Researcher: The target is a nuclear transport factor 2 family protein from Aurantimonas sp. CSK15Z-1.

Target sequence: MSDIEFAVRRFVEAFNASDWSGLAGLLAEDVAYDPAGGERLIGRQAVHEHLALQARKGRRTLEDLAVFRTEDAPRAALECTLRLDAAPDGARTRRAAALFFDIDDGWISRITAYERPAG

Starting minibinder: MKRRIKSASKEELRELLEEEAESFRFKPEGGKYYVIVGNIYYEVSQSTAYDLFEEYVKLKFERR

Co-folded model of the target and the binder:
């Protein structure tokens, strides 16, 4: 497993565990994060706060993972399903999602997120 | 079900993507990479899979 693929899988593990401190530790200090449907966030703390606030809306889980990388660049893509378990009544949605990662000296320096609307 | 496996160039698969994006799926499996169009599996290199997936996402997914 390449260092790049390993970084993506560690990101997913932390995300799925709601381990926002662990997730932030994978990011460059000045990471740029472009969430689906929102404004760009800069920095570890901004990403941490955003993910924690999103978690208050419901549990988000990344499933059905497929990881792709380029051979000559420190970049990876993650295809997955985003599951949201919202509210106590068990409202559940699943959406196709994609995340693109830039890795700089072993740290995730950029994340760009995309989602398809739920049908 | 039996897989139909074919080969195609990256450029041929790009043309298919522009015409039939709704039918595309992407699957890394067993150290190999497949671009699936309908019921046909196209074995591709890792970098081809990445490039086509990125193009597919830009066509089919939203960012705001």

Modeller: Every structure and binding effect here is computed, not measured.

Researcher: If the binder carried p.Pro28Ile/p.Val57Met, would predicted binding suffer?

Modeller: Yes, it would. In the parent, strand residue Pro28 rests against target Ala66 and Phe68, while Val57, on the second helix, meets target Ala98, Phe100 and Tyr114. The candidate has no reliable pose. Both replacements are larger, so crowding is plausible, but either could be responsible.

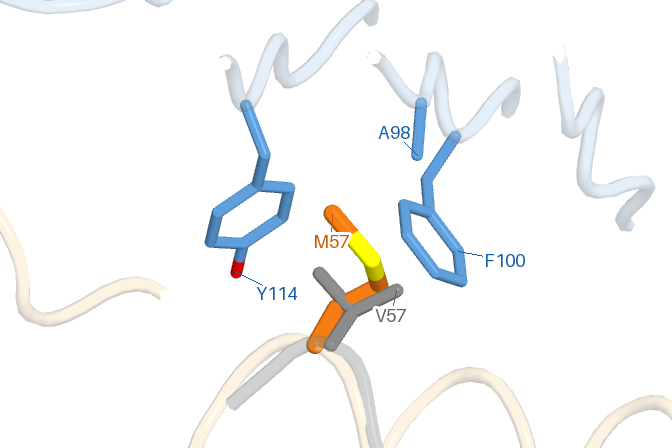
Binder p.Val57Met near target Ala98, Phe100 and Tyr114, with the old side chain gray, the new one orange and target residues blue. In every panel, a dashed line is a polar contact in that particular model; the text goes by what most predictions agree on, which may be fewer bonds.

Researcher: Gain, loss or no change from p.Val57Phe alone?

Modeller: A large predicted loss, again without a trustworthy pose. Valine's small hydrophobic side chain fits against target Phe100 and Tyr114, and an aromatic ring probably needs more room than they leave.

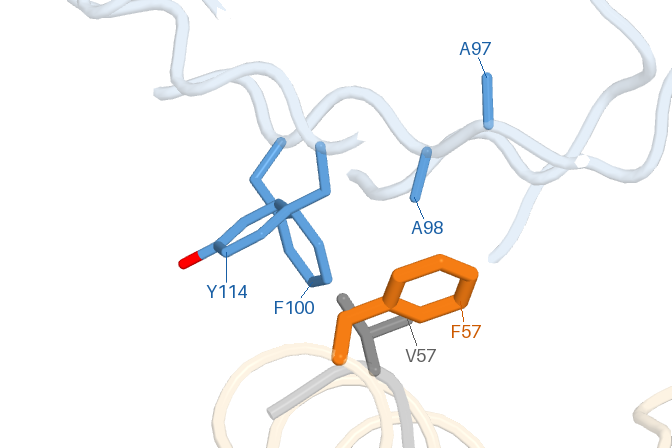
Binder p.Val57Phe near target Ala97, Ala98, Phe100 and Tyr114.

Researcher: True or false: relative to the parent, p.Asp51His would favor binding.

Modeller: True, as modelled, so it becomes the parent. Asp51, on the second helix, has no steady partner, whereas histidine hydrogen-bonds to target Thr70 and Asp72. Binder Ser47 also gains a hydrogen bond to that threonine. Removing a negative charge near the target's aspartate may help too.

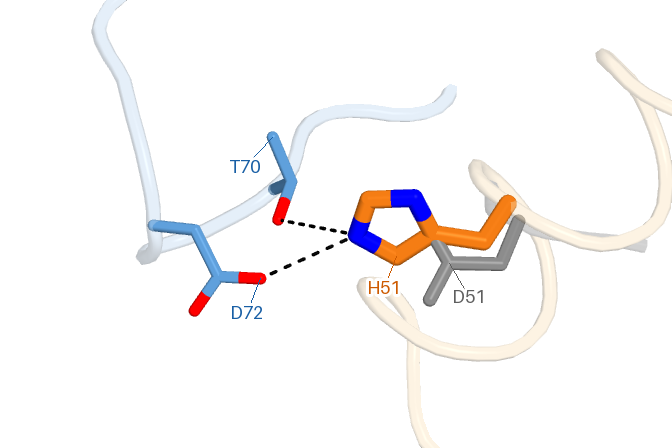
Binder p.Asp51His with target Thr70 and Asp72.

Researcher: Is the p.Phe53Leu candidate predicted to be the better binder?

Modeller: Yes, and it is carried forward. In the middle of the second helix, Phe53 touches target Phe68, Ala77, Glu79, Ala98 and Phe100. Leucine gives up the alanines, while binder Phe26 now reaches target Glu79 and binder Lys58 reaches target Tyr114. The smaller hydrophobic side chain may let its neighbors settle closer.

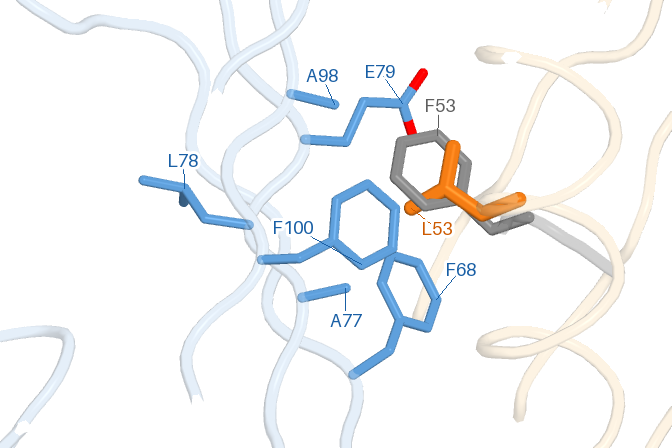
Binder p.Phe53Leu among target Phe68, Ala77, Glu79, Ala98 and Phe100.

Researcher: Would p.Phe61His weaken binding?

Modeller: Yes, in the prediction. At the end of the second helix, Phe61 covers target Ala96, Ala97, Tyr114, Glu115 and Arg116. Histidine loses the alanines, and binder Glu62 loses its backbone hydrogen bond to target Glu115. A smaller, polar ring seems to cover this patch poorly, despite a new salt bridge from binder Glu22 to target Arg116.

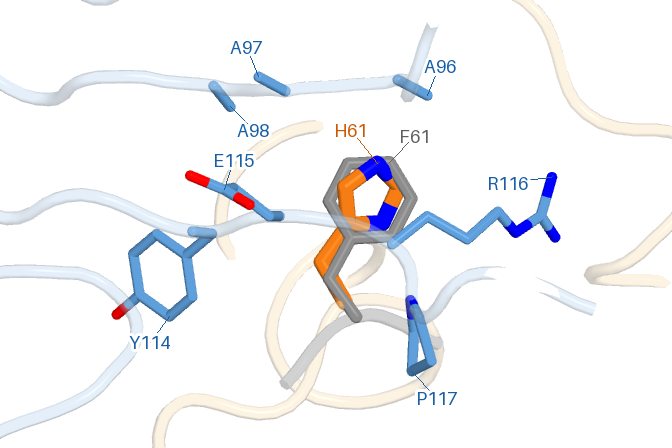
Binder p.Phe61His beside target Ala96, Ala97, Tyr114, Glu115 and Arg116.

Researcher: Does p.Pro28Leu bring a gain, a loss or no change?

Modeller: A large computed loss. Proline sits against target Ala66 and Phe68, but leucine leaves both and only grazes target Val67. Proline's compact ring and restricted backbone probably suit this spot, which would also fit the earlier candidate containing isoleucine.

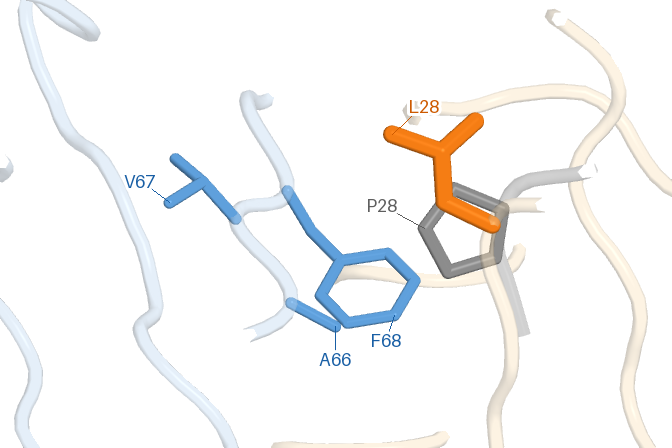
Binder p.Pro28Leu near target Ala66, Val67 and Phe68.

Researcher: True or false: p.Tyr50Val would improve binding.

Modeller: False; predicted binding is about the same, and the parent stays. Tyr50 spreads from the second helix across the target's strands. Valine keeps target Phe68, Thr70, Ala77 and Phe100 but loses Arg69, Arg75 and Ala76. New hydrogen bonds from binder Tyr33 and Gln46 to the target's backbone may compensate.

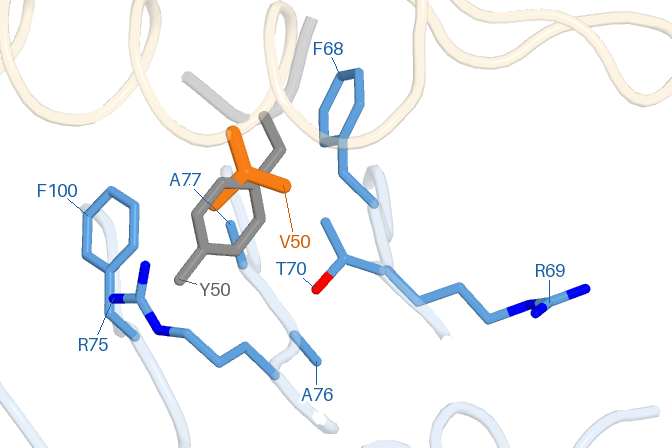
Binder p.Tyr50Val with target Phe68, Arg69, Thr70, Arg75, Ala76, Ala77 and Phe100.

Researcher: Is p.Gln46Leu/p.Ser47Thr expected to bind better than the parent?

Modeller: No, worse. Both sit early in the second helix. Leucine retains glutamine's packing against target Phe68 and Arg69 but cannot make its hydrogen bond to the Arg69 backbone. Threonine trades serine's hydrogen bond to target Thr70 for one to the target's Glu71 backbone. The lost polar contacts may matter, though the mutations cannot be separated.

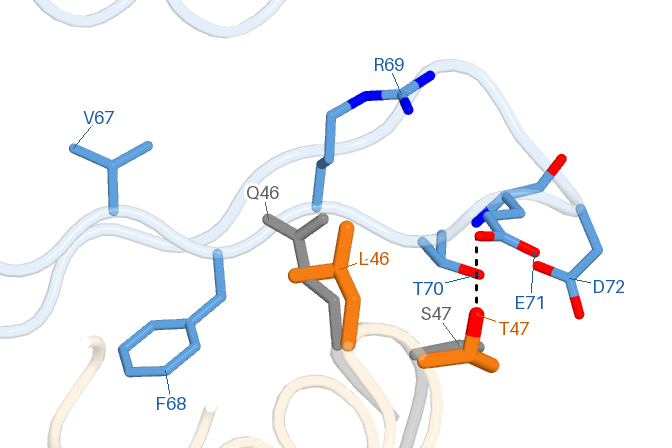
Binder p.Gln46Leu/p.Ser47Thr beside target Phe68, Arg69, Thr70 and Glu71.

Researcher: With p.Phe26Ile, would binding suffer?

Modeller: Yes, it is predicted to. From the first strand, Phe26 touches target Phe68 and Glu79, while isoleucine reaches only Phe68. Hydrophobicity alone seems insufficient, and the flat ring's shape probably counts.

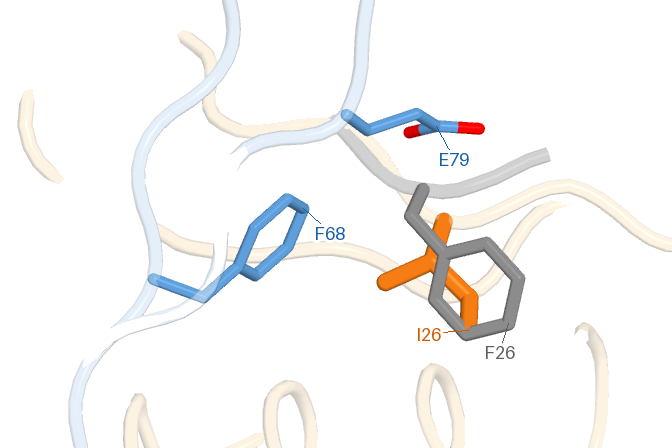
Binder p.Phe26Ile with target Phe68 and Glu79.

Researcher: Gain, loss or no change from p.Ser23Leu/p.Glu62Gly?

Modeller: A predicted gain, making this the new parent. Position 23, in the first helix, has no steady target contact before or after. In the tail, glycine loses Glu62's backbone hydrogen bond to target Glu115 and its contact with target Pro117. Binder Arg63 swaps a salt bridge with target Asp34 for a hydrogen bond to the target's Pro35 backbone. These contacts do not explain the gain or single out either mutation.

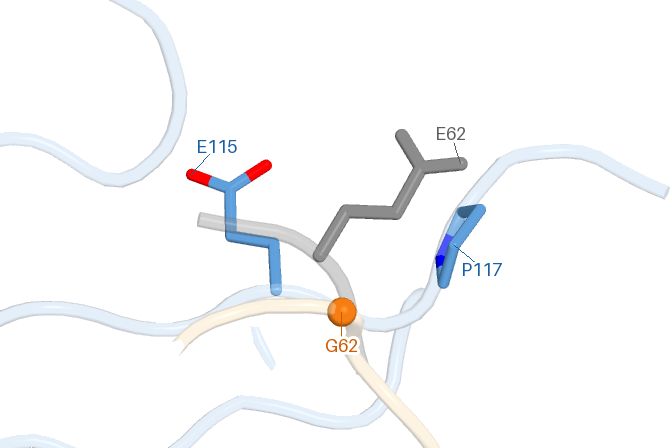
Binder p.Glu62Gly near target Glu115 and Pro117.

Researcher: True or false: p.Phe26Leu/p.Tyr33Glu would favor binding.

Modeller: False; it is modelled to disfavor binding strongly. Both strand positions still touch target Phe68, though leucine loses target Glu79. The pair removes aromatic rings from around Phe68 and brings a charge against it. Either change could be costly.

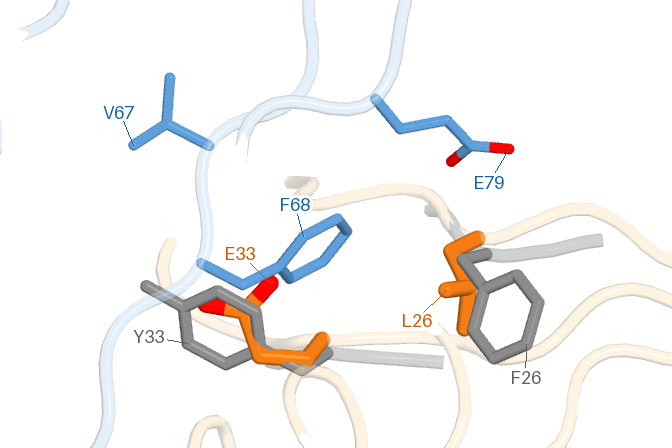
Binder p.Phe26Leu/p.Tyr33Glu near target Val67, Phe68 and Glu79.

Researcher: Is p.Arg63Glu predicted to be the better binder?

Modeller: No, comparable, so it is not kept. Arg63 hydrogen-bonds to the backbone of target Pro35, Ala36 and Ala113 and leans on target Tyr114. Glutamate holds none of these, but binder Arg64 picks up backbone hydrogen bonds to target Asp34 and Pro35. The tail's contacts look interchangeable.

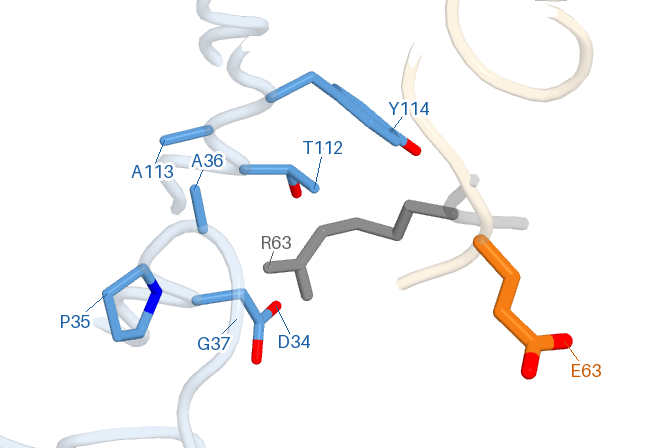
Binder p.Arg63Glu near target Asp34, Pro35, Ala36, Ala113 and Tyr114.

Researcher: If p.Gln46Leu/p.Glu54Asp were made, would binding suffer?

Modeller: Yes, severely in the prediction, with no dependable pose. In the parent, Gln46 hydrogen-bonds to the target's Arg69 backbone and Glu54 lies against target Phe100. Leucine cannot form that bond, and aspartate is shorter and less suited to a helix. Both candidates containing Leu46 fare poorly, but neither isolates it.

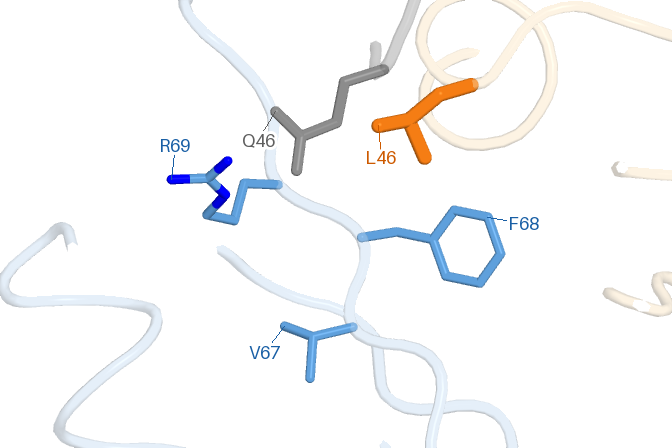
Binder p.Gln46Leu near target Val67, Phe68 and Arg69.

Researcher: Gain, loss or no change from p.Tyr33Phe/p.Glu54Lys?

Modeller: A computed gain, and both are carried forward. Phe33 still meets target Phe68, and Lys54 still meets target Phe100. Dropping the hydroxyl may suit a hydrophobic neighbor, and lysine's long aliphatic stem can lie along a ring. No new contact appears, however, so the cause and each mutation's share remain uncertain.

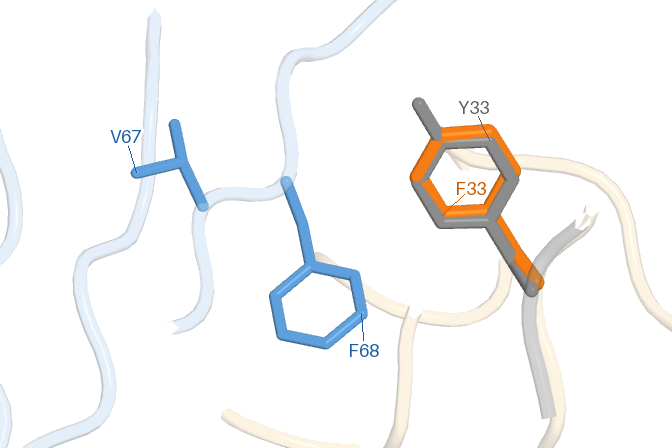
Binder p.Tyr33Phe beside target Val67 and Phe68.

Researcher: True or false: p.Phe61Val would favor binding.

Modeller: False; predicted binding weakens. Valine keeps only target Tyr114, losing Ala96, Ala97, Glu115 and Arg116. Together with the histidine result, this suggests the position needs a broad, nonpolar side chain.

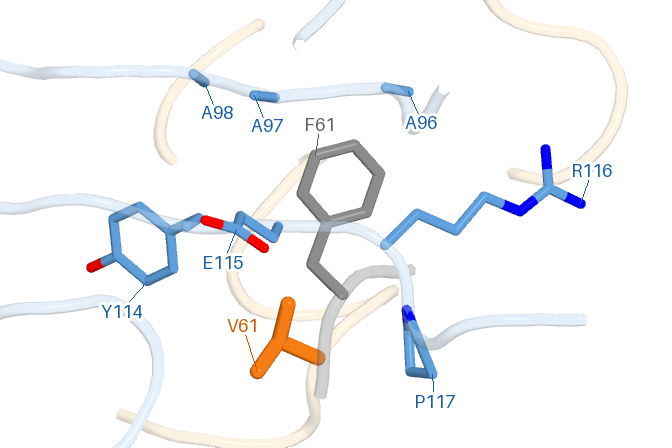
Binder p.Phe61Val near target Ala96, Ala97, Tyr114, Glu115 and Arg116.

Researcher: Is the p.Val57Leu candidate expected to bind better?

Modeller: No, far worse. Leucine keeps valine's contacts with target Phe100 and Tyr114 and adds Ala98, but binder Phe61 loses target Ala97. Extra bulk may push the helix out of position, consistent with the methionine and phenylalanine candidates.

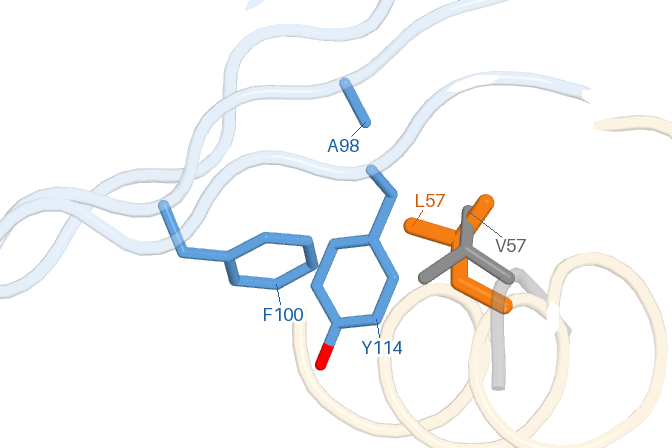
Binder p.Val57Leu with target Ala98, Phe100 and Tyr114.

Researcher: Would binding suffer with p.Arg14Gln/p.Glu20Gln?

Modeller: No, it is predicted to hold steady, and the parent stays. Both positions are in the first helix and lack steady target contacts before or after, which probably explains why neutralizing them matters little.

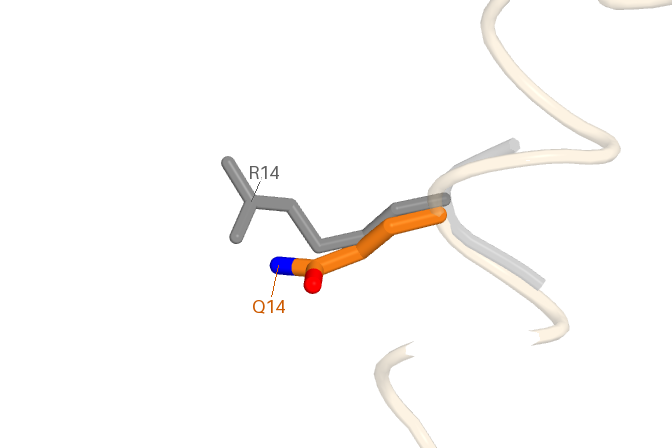
Binder p.Arg14Gln, with no target residue close enough to be drawn.

Researcher: Gain, loss or no change from p.Phe26Tyr?

Modeller: A large predicted loss. Tyrosine still touches target Phe68, but binder Tyr50 and Leu53 both lose contact with it. The added hydroxyl may disturb a tightly fitted hydrophobic cluster. With the isoleucine and leucine candidates, this points to a need for phenylalanine's particular shape.

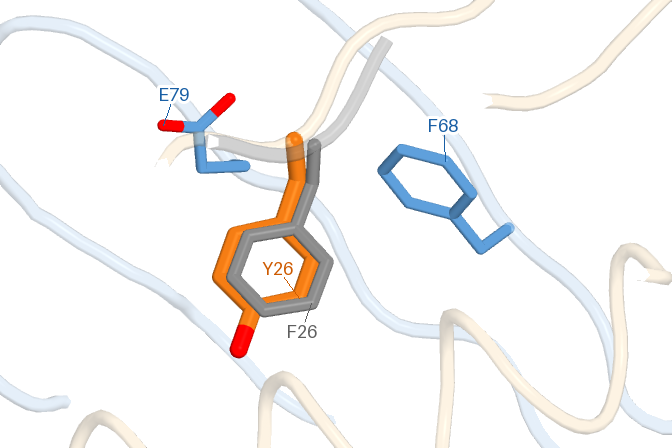
Binder p.Phe26Tyr near target Phe68 and Glu79.

Researcher: Which design comes out best overall?

Modeller: The one carrying p.Ser23Leu/p.Tyr33Phe/p.Asp51His/p.Phe53Leu/p.Glu54Lys/p.Glu62Gly. It is predicted to bind far better than the start, with a confidently modelled interface.

Final sequence: MKRRIKSASKEELRELLEEEAELFRFKPEGGKFYVIVGNIYYEVSQSTAYHLLKEYVKLKFGRR

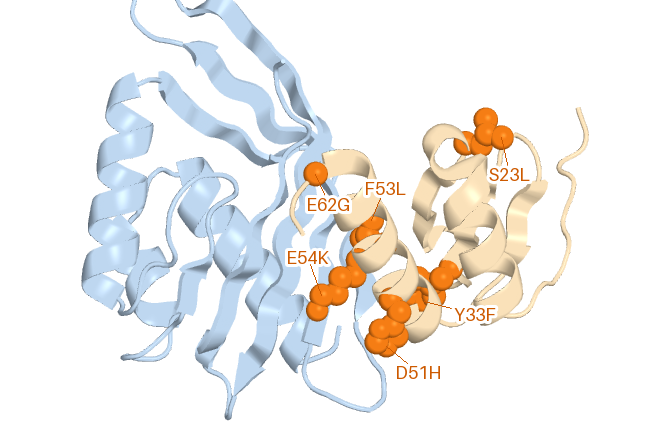
The whole final complex, with the target pale blue, the binder pale orange and side chains that differ from the start as orange spheres.

Researcher: What does this target want from a binder?

Modeller: The predictions favor closely fitted hydrophobic coverage of its strands. Target Phe68 is surrounded by binder Phe26, Pro28, Phe33, Ala49, Tyr50 and Leu53. Phenylalanine is preferred at 26, proline at 28 and leucine over phenylalanine at 53, while 50 tolerates valine. Toward target Phe100 and Tyr114, the binder does best with a small valine at 57 and a broad phenylalanine at 61.

At the polar edge, the predictions favor histidine over aspartate at 51, although its hydrogen bonds do not persist in the final model. Gln46 looks worth keeping for its bond to the target's backbone. Binder Leu23, Phe33, Lys54 and Gly62 are supported only through paired mutations.

The changes to avoid are extra bulk at binder positions 28 and 57, a hydroxyl or loss of the ring at 26, and smaller or more polar side chains at 61. Additional contacts are no guarantee of better predicted binding, and fit appears to matter more.